Design Notebook: A Minibinder for UPF0235 Protein DRG82_04145

The target was UPF0235 protein DRG82_04145, a bacterial protein; the stretch modelled here may be one domain of it.

Target sequence: MDKEDEKNSIISVKVVPRSSRNQIVADDSEGVWRLKVTSPPVEGKANKAVRQYLAKCLGIAKGRVEIISGEKAKLKSVRIEGLEQKTVKRLLAEHMVKNPEVRSQNPE

All structures in this notebook are computed models, and whether a mutation helped or hurt binding was likewise a computed prediction, never checked by experiment.

Starting design, a 76-residue minibinder: MSEEEEEEEYELEDFREMLKDLLNYLKKYEDDPEAVEFRKEIMKEAKNVKSLADLVILVERVKKMIERVKERREKQ

Predicted starting complex, target first:
Amino acid sequence: MDKEDEKNSIISVKVVPRSSRNQIVADDSEGVWRLKVTSPPVEGKANKAVRQYLAKCLGIAKGRVEIISGEKAKLKSVRIEGLEQKTVKRLLAEHMVKNPEVRSQNPE
Amino acid sequence: MSEEEEEEEYELEDFREMLKDLLNYLKKYEDDPEAVEFRKEIMKEAKNVKSLADLVILVERVKKMIERVKERREKQ
Repeated sequence: MDKEDEKNSIISVKVVPRSSRNQIVADDSEGVWRLKVTSPPVEGKANKAVRQYLAKCLGIAKGRVEIISGEKAKLKSVRIEGLEQKTVKRLLAEHMVKNPEVRSQNPE
Repeated sequence: MSEEEEEEEYELEDFREMLKDLLNYLKKYEDDPEAVEFRKEIMKEAKNVKSLADLVILVERVKKMIERVKERREKQ
């Protein structure tokens, strides 16, 4: 049984800048979330976009999202205050289902 | 030598960089003896890690230590 309000978590995200829209996609291989953001790859702007979008996906204040590593790298570690990793994973997966990946491929 | 082996090497470099960054973040807590000893242990262990799976495990261990140290400080 989770005590969501007692624990914090740190997740890994791989950031893809210059995307057509903000979108979160799970990466199955190492538990790394792929995060597409519209911002250019300027380190301050991409980091702001990551914090803002994750806060929106998780339904929490932006101040509860902190980038703790990878400020200049595509692979970043992000600390989430007040939500343990299990809860963060669940919320991101739910958001991903409700906002499916924009189809860049034609199934036809 | 396949495309899959090249992808693993690329991700390995990403995780090595992440591990270095996380250890630097943990270095901010030099007044926490557990964090200091842990960082020394992980740095030693990291020298010999060659697989992505082992790197991911080290990264997760460092993340847990960071959270443990931060929780200790917030409690007091």

The binder was modelled as a bundle of three helices, with helices 1 and 3 against the target and helix 2 facing away. The target offered mostly strand residues, among them S9, I10, S12, K14, E66, I68, S69, L75 and R79, along with loop residues such as N8, E30 and G70. The patch was therefore mixed: greasy spots at I10, I68 and L75, with charges of both signs around them.

On helix 1 of the binder, D14 formed a salt bridge with target K74, while F15 and M18 lay against L75. D21 hydrogen-bonded to the backbone of G70, and L22 and Y25 covered I68. On helix 3, K63 and I66 sat over I10, and K63 also hydrogen-bonded to S12. E67 and E74 both formed salt bridges with R79. Two spots looked awkward: binder E11 was near target D27 and E30, all acidic, and binder K70 was near target R79, both basic. This design was the first incumbent, and each round below was compared with the incumbent of its time.

1. Round 1 made the mutation K63R, on helix 3 of the binder. Predicted affinity was lower, and the incumbent stayed. K63 had rested on target I10 and hydrogen-bonded to S12. With R63 the model gave no dependable placement of the binder, so there were no new contacts to read. Arginine keeps the positive charge, so charge alone does not account for the result; its larger head group may have fitted less well, but the contacts cannot show that.

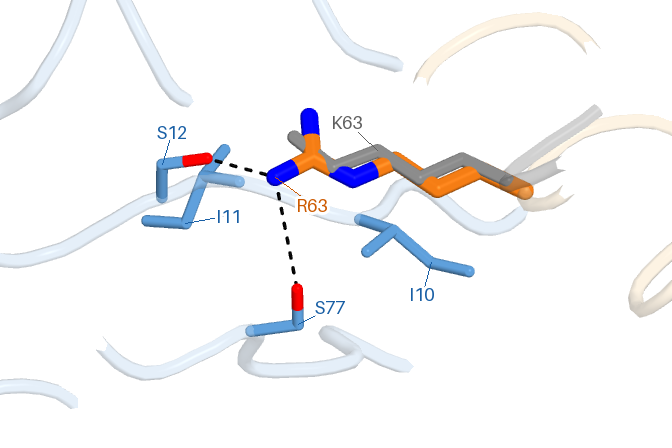
Close-up of K63R, with the old side chain in gray, the new one in orange and target residues I10, I11, S12 and S77 in blue. Here and below, any dashes link polar atoms that lie close in one sampled model; the text counts only contacts that most of the models share.

2. Round 2 combined V56K, K63H and E67L, all on helix 3. Predicted affinity was higher than the incumbent's, and all three mutations were carried forward. V56 had made only marginal contact with target E30; K56 formed a salt bridge with it. H63 kept the contact with I10 and exchanged the hydrogen bond to S12 for one to S77. E67 gave up its salt bridge with R79 and its hydrogen bond to N8, and L67 lay instead against N8, S9 and I10. The binder also shifted, and L52 lost its contact with E30. A plausible reason for the gain is a lysine facing an acid and a leucine facing an isoleucine, though the three shares cannot be separated.

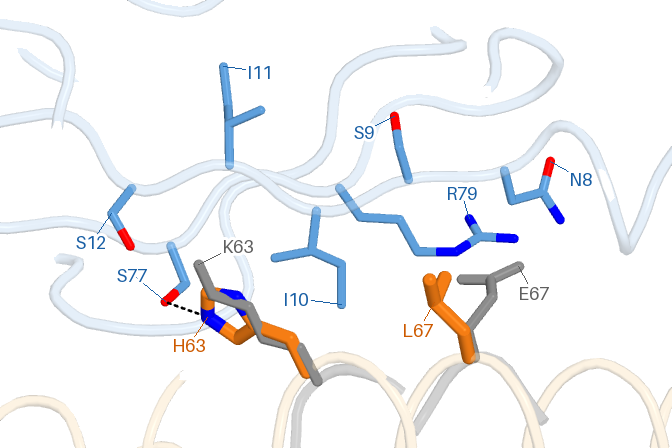
Close-up of E67L and K63H, with target residues N8, S9, I10, I11, S12, S77 and R79 drawn.

3. Round 3 made one mutation, F15M, on helix 1. Predicted affinity was essentially unchanged, so the incumbent was kept. F15 had touched target V32 and L75; M15 held on to L75 and let V32 go. Both side chains are nonpolar, which probably explains why one could stand in for the other, and the contact with V32 seemed to count for little.

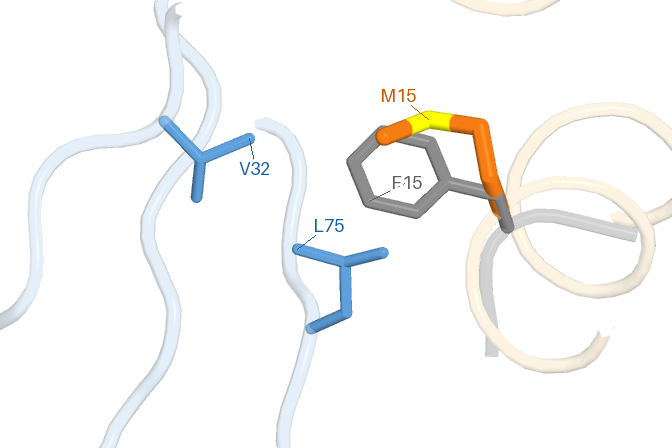
Close-up of F15M, with target residues V32 and L75 drawn.

4. Round 4 brought together E11A on helix 1 and K56E and I66M on helix 3. The set was computed to be strongly unfavorable, and the incumbent stayed. Before the change, E11 formed a salt bridge with target K14, K56 formed one with E30, and I66 covered I10 and I68. Afterwards the model could not place the binder reliably. K56E would set an acid against the acid E30, a likely source of repulsion, but the loss cannot be assigned to any one of the three.

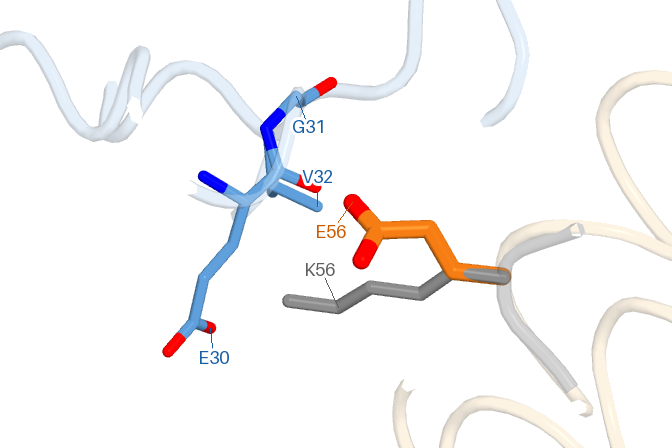
Close-up of K56E, laid onto the earlier design's pose, with target residues E30, G31 and V32 drawn.

5. Round 5 tested H63Y, L67F and K75I, all on helix 3. Predicted affinity was much lower, and none of the three was kept. On paper the new contacts looked adequate: Y63 still touched I10 and S77 and hydrogen-bonded to both S12 and S77, while F67 covered N8, S9 and I10 and reached D5 as well. K75 had only brushed D5, and I75 had no lasting contact. The binder shifted, however, and E74 lost its salt bridge with R79. That lost charge pair may have contributed, but the contacts do not fully explain so large a drop.

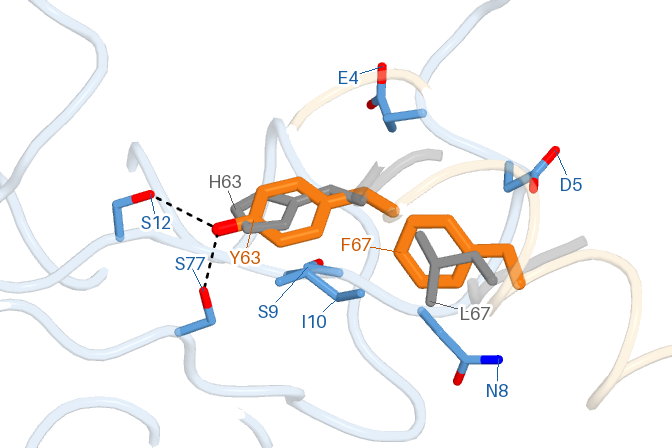
Close-up of L67F and H63Y, with target residues E4, D5, N8, S9, I10, S12 and S77 drawn.

6. Round 6 made the single mutation D14E, on helix 1. It was computed to be favorable, and E14 was carried forward into the new incumbent. In the incumbent's pose D14 had only grazed target K14 and L75. E14 formed a salt bridge with K14 and rested against L75. Elsewhere, Y25 gained a hydrogen bond to E66. Glutamate has the same charge as aspartate on a longer side chain, which probably let it reach the lysine. As the only mutation in the round, D14E can be credited with the predicted gain.

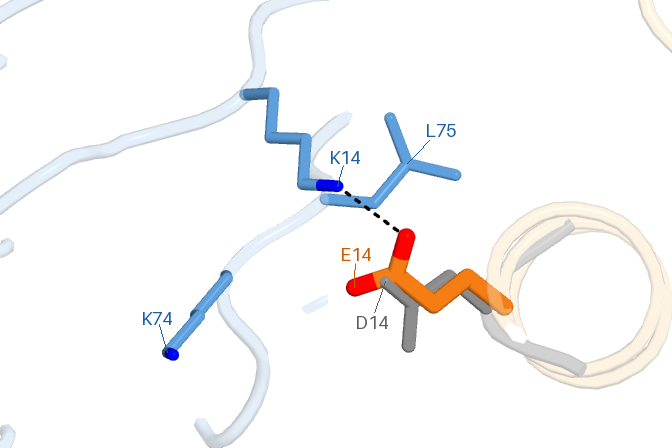
Close-up of D14E, with target residues K14, K74 and L75 drawn.

7. Round 7 put E11D, E14Y and L22Y together on helix 1. Predicted affinity fell by a large margin, and the incumbent stayed. E11 had no lasting contact at this stage, but E14 held its salt bridge with target K14, and L22 sat against I68 and S69. The changed binder had no trustworthy pose, so its contacts could not be compared. Tyrosine carries no acid charge to pair with K14, which may be part of the reason, though L22Y could matter as much.

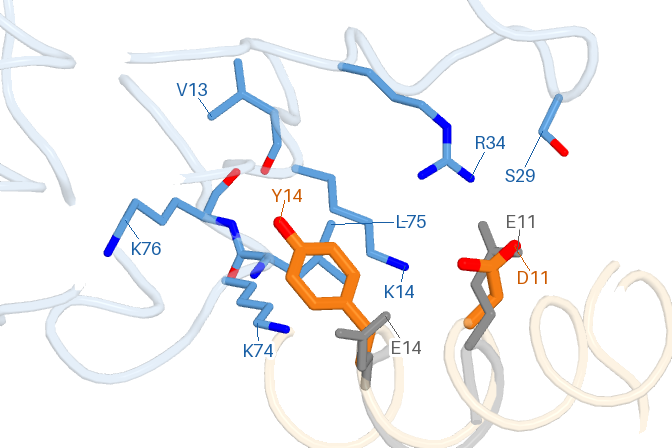
Close-up of E14Y and E11D, laid onto the earlier design's pose, with target residues V13, K14, S29, R34, K74, L75 and K76 drawn.

8. Round 8 joined M18Q on helix 1 with I66L and E74W on helix 3. Predicted affinity came out level with the incumbent, which was retained. M18 had touched L75, K76 and S77 and made a hydrogen bond from its own backbone to S69. Q18 kept that backbone bond and the contact with L75, and added hydrogen bonds to S12 and S77. L66 had a looser hold on I10 and I68 than I66 did, and W74 lost the salt bridge that E74 had made with K7. The polar gains at 18 may have offset the losses on helix 3.

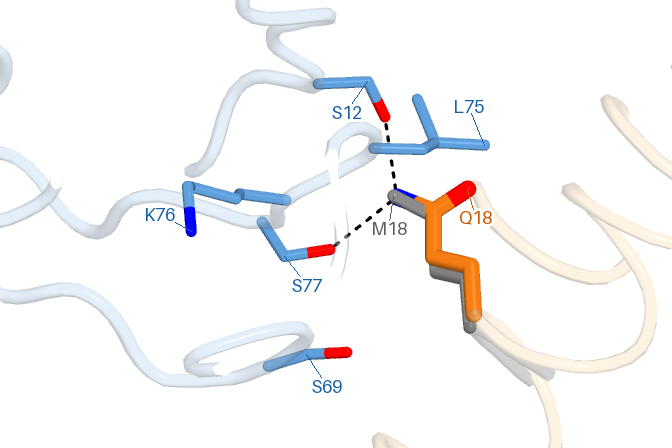
Close-up of M18Q, with target residues S12, S69, L75, K76 and S77 drawn.

9. Round 9 made the mutation F15Y, on helix 1. No real change in predicted affinity followed, and the incumbent remained. Y15 stayed against target L75 but lost the contact with V32, just as M15 had. Tyrosine is also aromatic, so its ring could probably cover L75 much as phenylalanine's did.

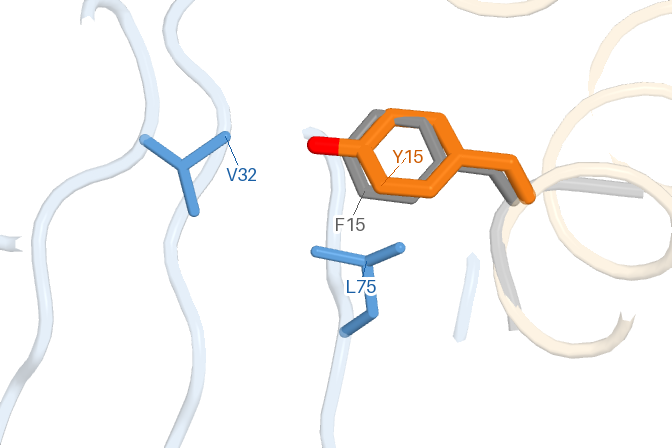
Close-up of F15Y, with target residues V32 and L75 drawn.

10. Round 10 changed three helix 1 residues: E14Q, D21K and Y25F. Together they were computed to be strongly unfavorable, and the incumbent held. Q14 had only slight contact with K14 and L75, where E14 had formed a salt bridge. K21 lost the hydrogen bond that D21 had made to the backbone of G70. F25 still covered I68 but could no longer hydrogen-bond to E66. The binder shifted too, and the backbone bond from M18 to S69 disappeared. The likely reason is the loss of several polar contacts at once, with no way to rank them.

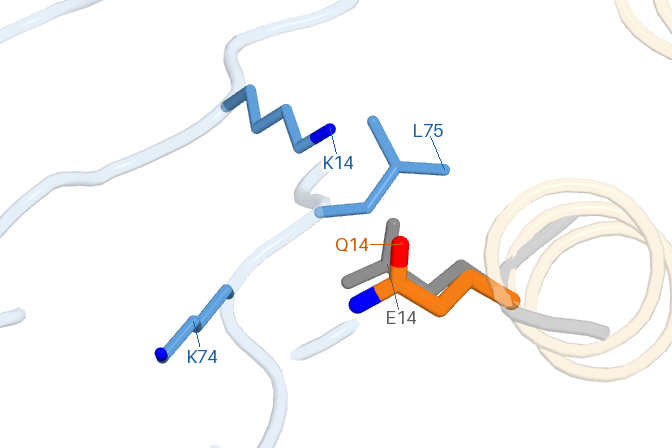
Close-up of E14Q, with target residues K14, K74 and L75 drawn.

11. Round 11 combined F15Y on helix 1 with K70D and E74A on helix 3. Predicted affinity was higher, and all three mutations entered the new incumbent. K70 had been a basic residue beside the basic R79; D70 formed a salt bridge with R79 and a hydrogen bond to N8. E74 had paired with K7, and A74 had no lasting contact. Y15 again rested on L75, and K28 gained a salt bridge with E66. Since F15Y alone had been neutral in round 9, the reversed charge at 70 is the more likely source of the gain, although E74A was never tested by itself.

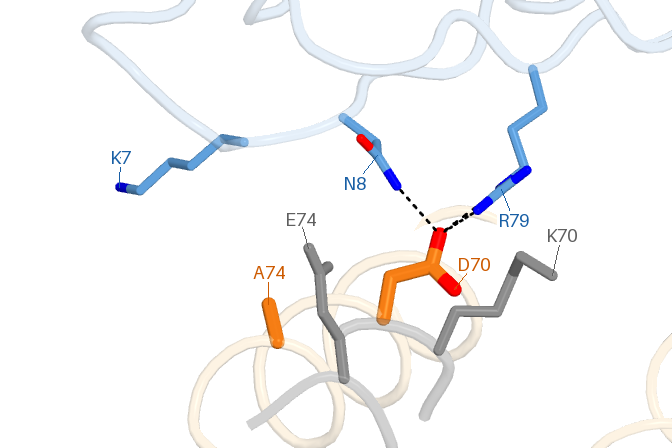
Close-up of K70D and E74A, with target residues K7, N8 and R79 drawn.

12. Round 12 tested K27I on helix 1, E37R on helix 2 and I57D on helix 3. Predicted affinity held steady, and the incumbent was kept. None of the three positions had lasting contact with the target before or after. That probably explains why even large changes in charge and polarity made no difference to the prediction.

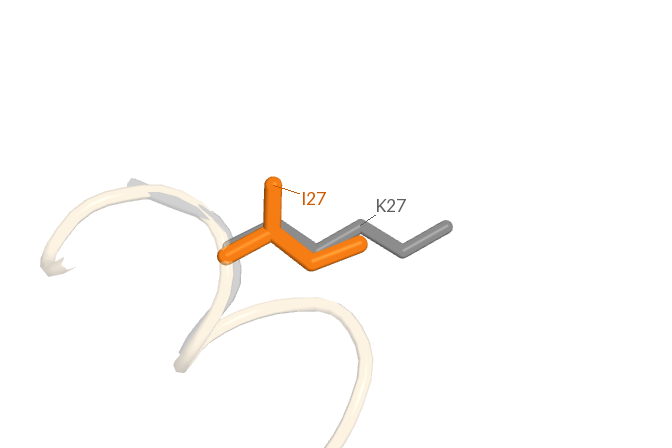
Close-up of K27I, with no target residue close enough to be drawn.

13. Round 13 carried K40A and K44R on helix 2 and K64E on helix 3. The result was a tie with the incumbent in predicted affinity, and the incumbent stayed. All three side chains sat away from the target in both versions. Even the charge reversal at 64 was probably too remote to matter.

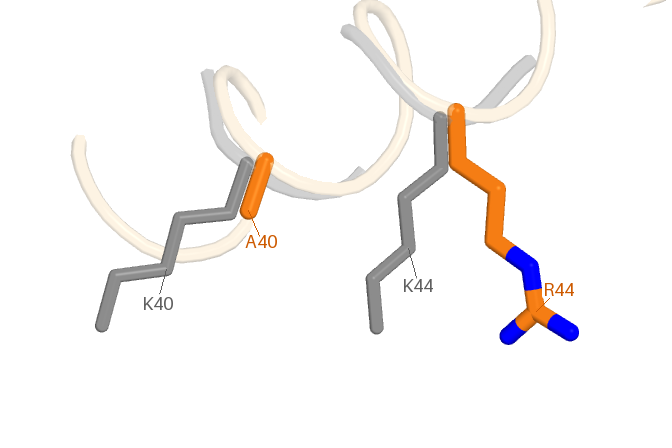
Close-up of K40A and K44R, with no target residue close enough to be drawn.

14. Round 14 placed K20R on helix 1 with E60K and M65Q on helix 3. Predicted affinity barely differed, so the incumbent was retained. R20 and Q65 made no lasting contact, and K60 only skimmed target E30. The salt bridge between K28 and E66 was lost, yet no penalty was predicted. That pair may therefore add little, unless something else in the set made up for it.

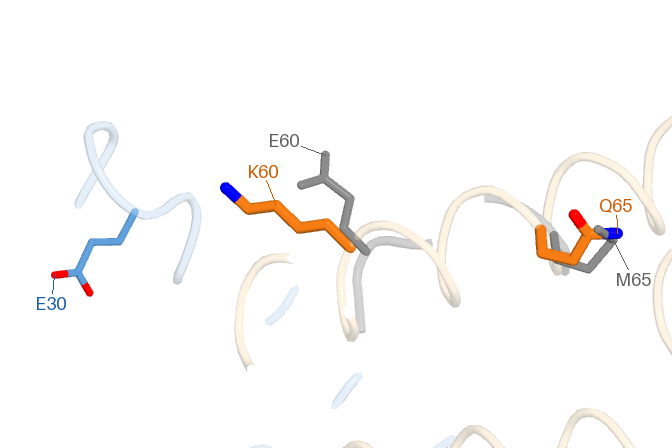
Close-up of E60K and M65Q, with target residue E30 drawn.

15. Round 15 made D32S, in a binder loop, together with K56L and E71A on helix 3. Predicted affinity was lower, and the incumbent stayed. S32 had no contact, like D32 before it, and E71 had only a faint one with K7 to lose. L56 lay against E30 and V32 but could not form the salt bridge that K56 had made with E30. Y25 exchanged its hydrogen bond to E66 for one to R79, K28 lost its pairing with E66, and M18 gained contact with S12. The missing charge pair at 56 is a reasonable suspect, not an isolated cause.

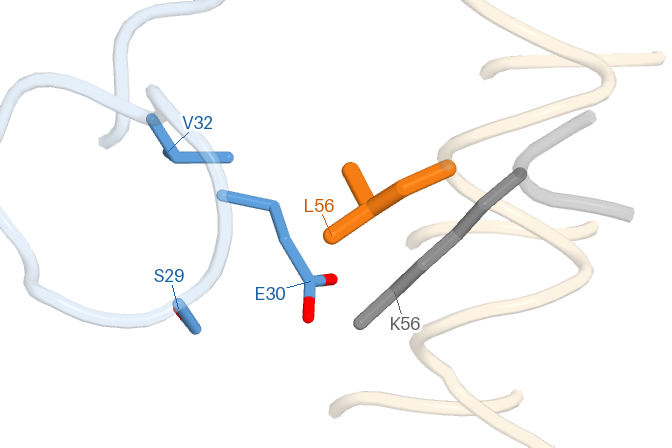
Close-up of K56L, with target residues S29, E30 and V32 drawn.

16. Round 16 took Y15F on helix 1 with K56A and I66M on helix 3. This combination was computed to be strongly unfavorable, and the incumbent remained. F15 regained V32 while keeping L75, and M66 still covered I10. A56 touched E30 but had no charge to pair with it. The M18 backbone bond to S69 and the Y25 contacts with E66 were also lost. Losing polar contacts probably hurt, though how much came from K56A and how much from I66M is unknown.

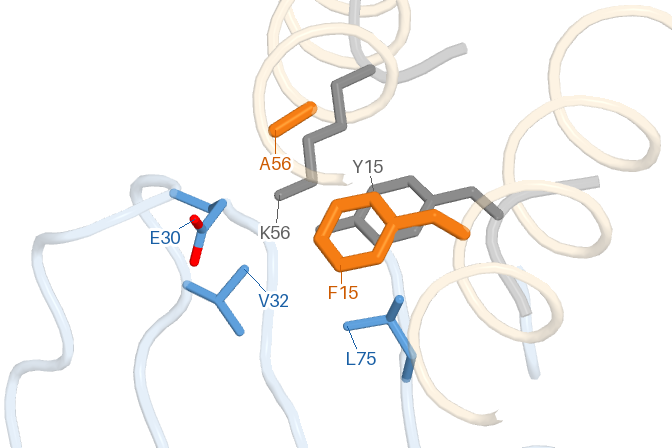
Close-up of Y15F and K56A, with target residues E30, V32 and L75 drawn.

17. Round 17 made the mutation E17G, on helix 1. Predicted affinity was about the same, and the incumbent was kept. E17 had no lasting contact, and G17 only brushed S69. With so little at stake on the target's side, a neutral result makes sense. Glycine generally weakens helices, however, so this says nothing in favor of using it there.

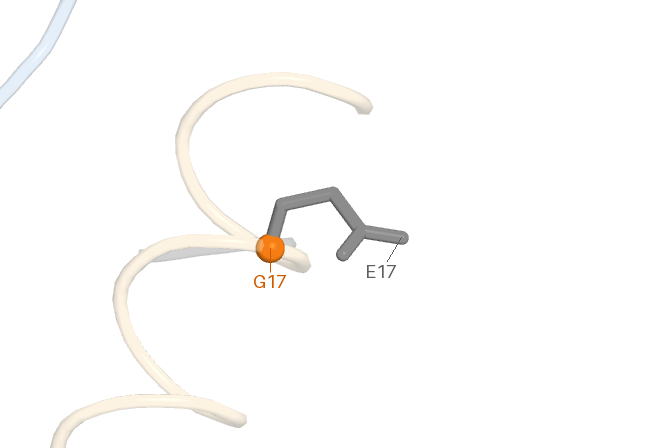
Close-up of E17G, with no target residue close enough to be drawn.

18. Round 18 combined Y15F on helix 1 with H63N and D70Y on helix 3. Predicted affinity dropped sharply, and the incumbent stayed. N63 kept I10 but lost both the contact and the hydrogen bond with S77. Y70 lay against N8 and R79 and hydrogen-bonded to E81, but D70's salt bridge with R79 was gone. Y25 turned from E66 to R79, and K28 lost its partner E66. Added contacts from I66 to I68 and from L67 to R79 did not rescue the prediction. Tyrosine's lack of a negative charge opposite R79 is one likely reason.

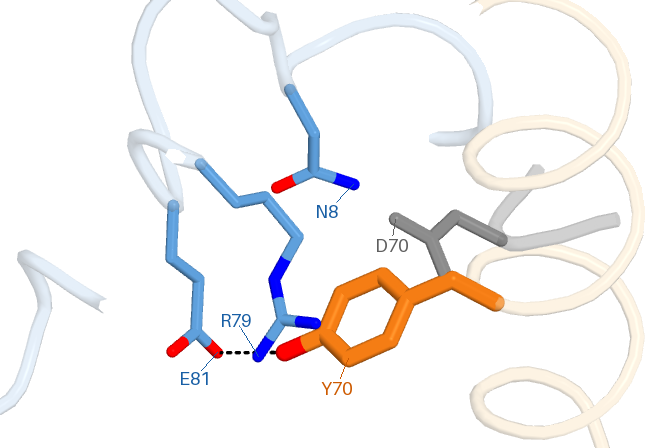
Close-up of D70Y, with target residues N8, R79 and E81 drawn.

19. Round 19 brought D21K and L22K on helix 1 together with D70N on helix 3. Predicted affinity was far lower, and the incumbent was kept. D21 had hydrogen-bonded to the G70 backbone, L22 had covered I68 and S69, and D70 had paired with R79. The new version could not be placed with any confidence. L22K would put a charge where a greasy side chain had met I68, a likely problem, but the three effects remain tangled.

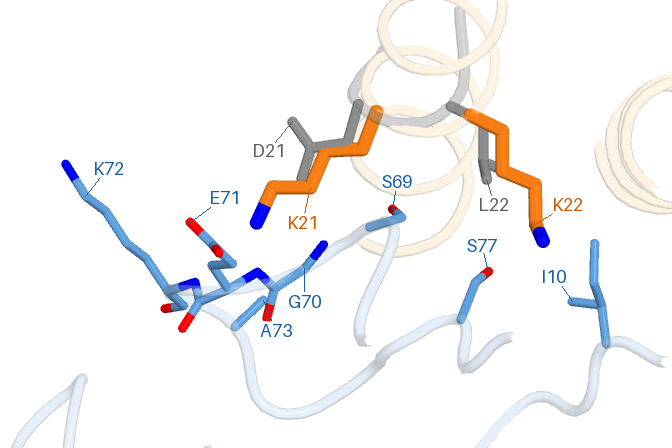
Close-up of D21K and L22K, laid onto the earlier design's pose, with target residues I10, S69, G70, E71, K72, A73 and S77 drawn.

The best design overall was the incumbent set in round 11. It carried D14E, F15Y, V56K, K63H, E67L, K70D and E74A relative to the start, and its predicted affinity was far higher than the starting design's.

Final design: MSEEEEEEEYELEEYREMLKDLLNYLKKYEDDPEAVEFRKEIMKEAKNVKSLADLKILVERVHKMILRVDERRAKQ

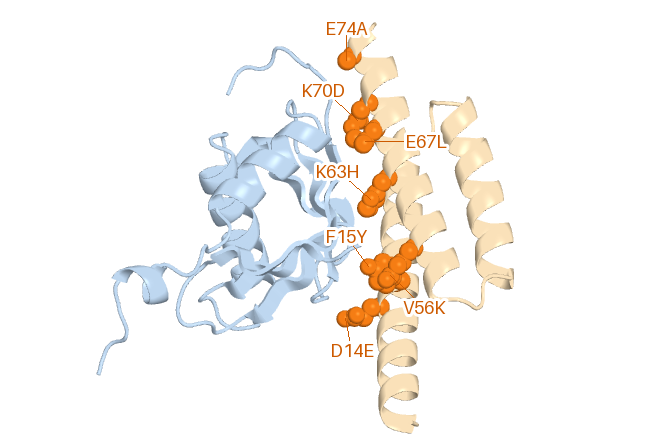
The whole final complex, with the target in pale blue, the binder in pale orange and the side chains that differ from the start shown as orange spheres.

What this target wants from a binder, as far as the predictions go, is charges matched to its own around a few greasy contacts. On helix 1, they favor a glutamate at 14 to pair with target K14; this is the best-supported lesson, because D14E was tested alone. Position 15 needs a nonpolar or aromatic side chain over L75, and phenylalanine, methionine and tyrosine served about equally. Methionine suits 18, though glutamine was tolerated in a mixed set. Aspartate at 21, leucine at 22 and tyrosine at 25 are worth keeping: every set that replaced them was predicted to be far worse, though none was tested alone.

On helix 3, the predictions favor lysine at 56, facing E30; glutamate, leucine and alanine there all appeared in losing sets. Histidine at 63 and leucine at 67 arrived together in a winning set, and tyrosine or asparagine at 63 and phenylalanine at 67 appeared only in losing ones. Isoleucine at 66 covers I10; leucine was tolerated, while methionine appeared in two sets that fell sharply. Aspartate at 70 answers R79, and the sets that put tyrosine or asparagine there did much worse. Position 74 looks flexible, since its salt bridge was given up without a predicted penalty.

The things to avoid are like charges facing each other, such as a lysine beside R79 or an acid beside E30, and the loss of several polar contacts at once. Added contacts are no guarantee either, as the tyrosine and phenylalanine of round 5 showed. Positions that face away from the target, including most of those tested on helix 2, had little predicted effect on binding and can be chosen for other reasons, such as stability or solubility.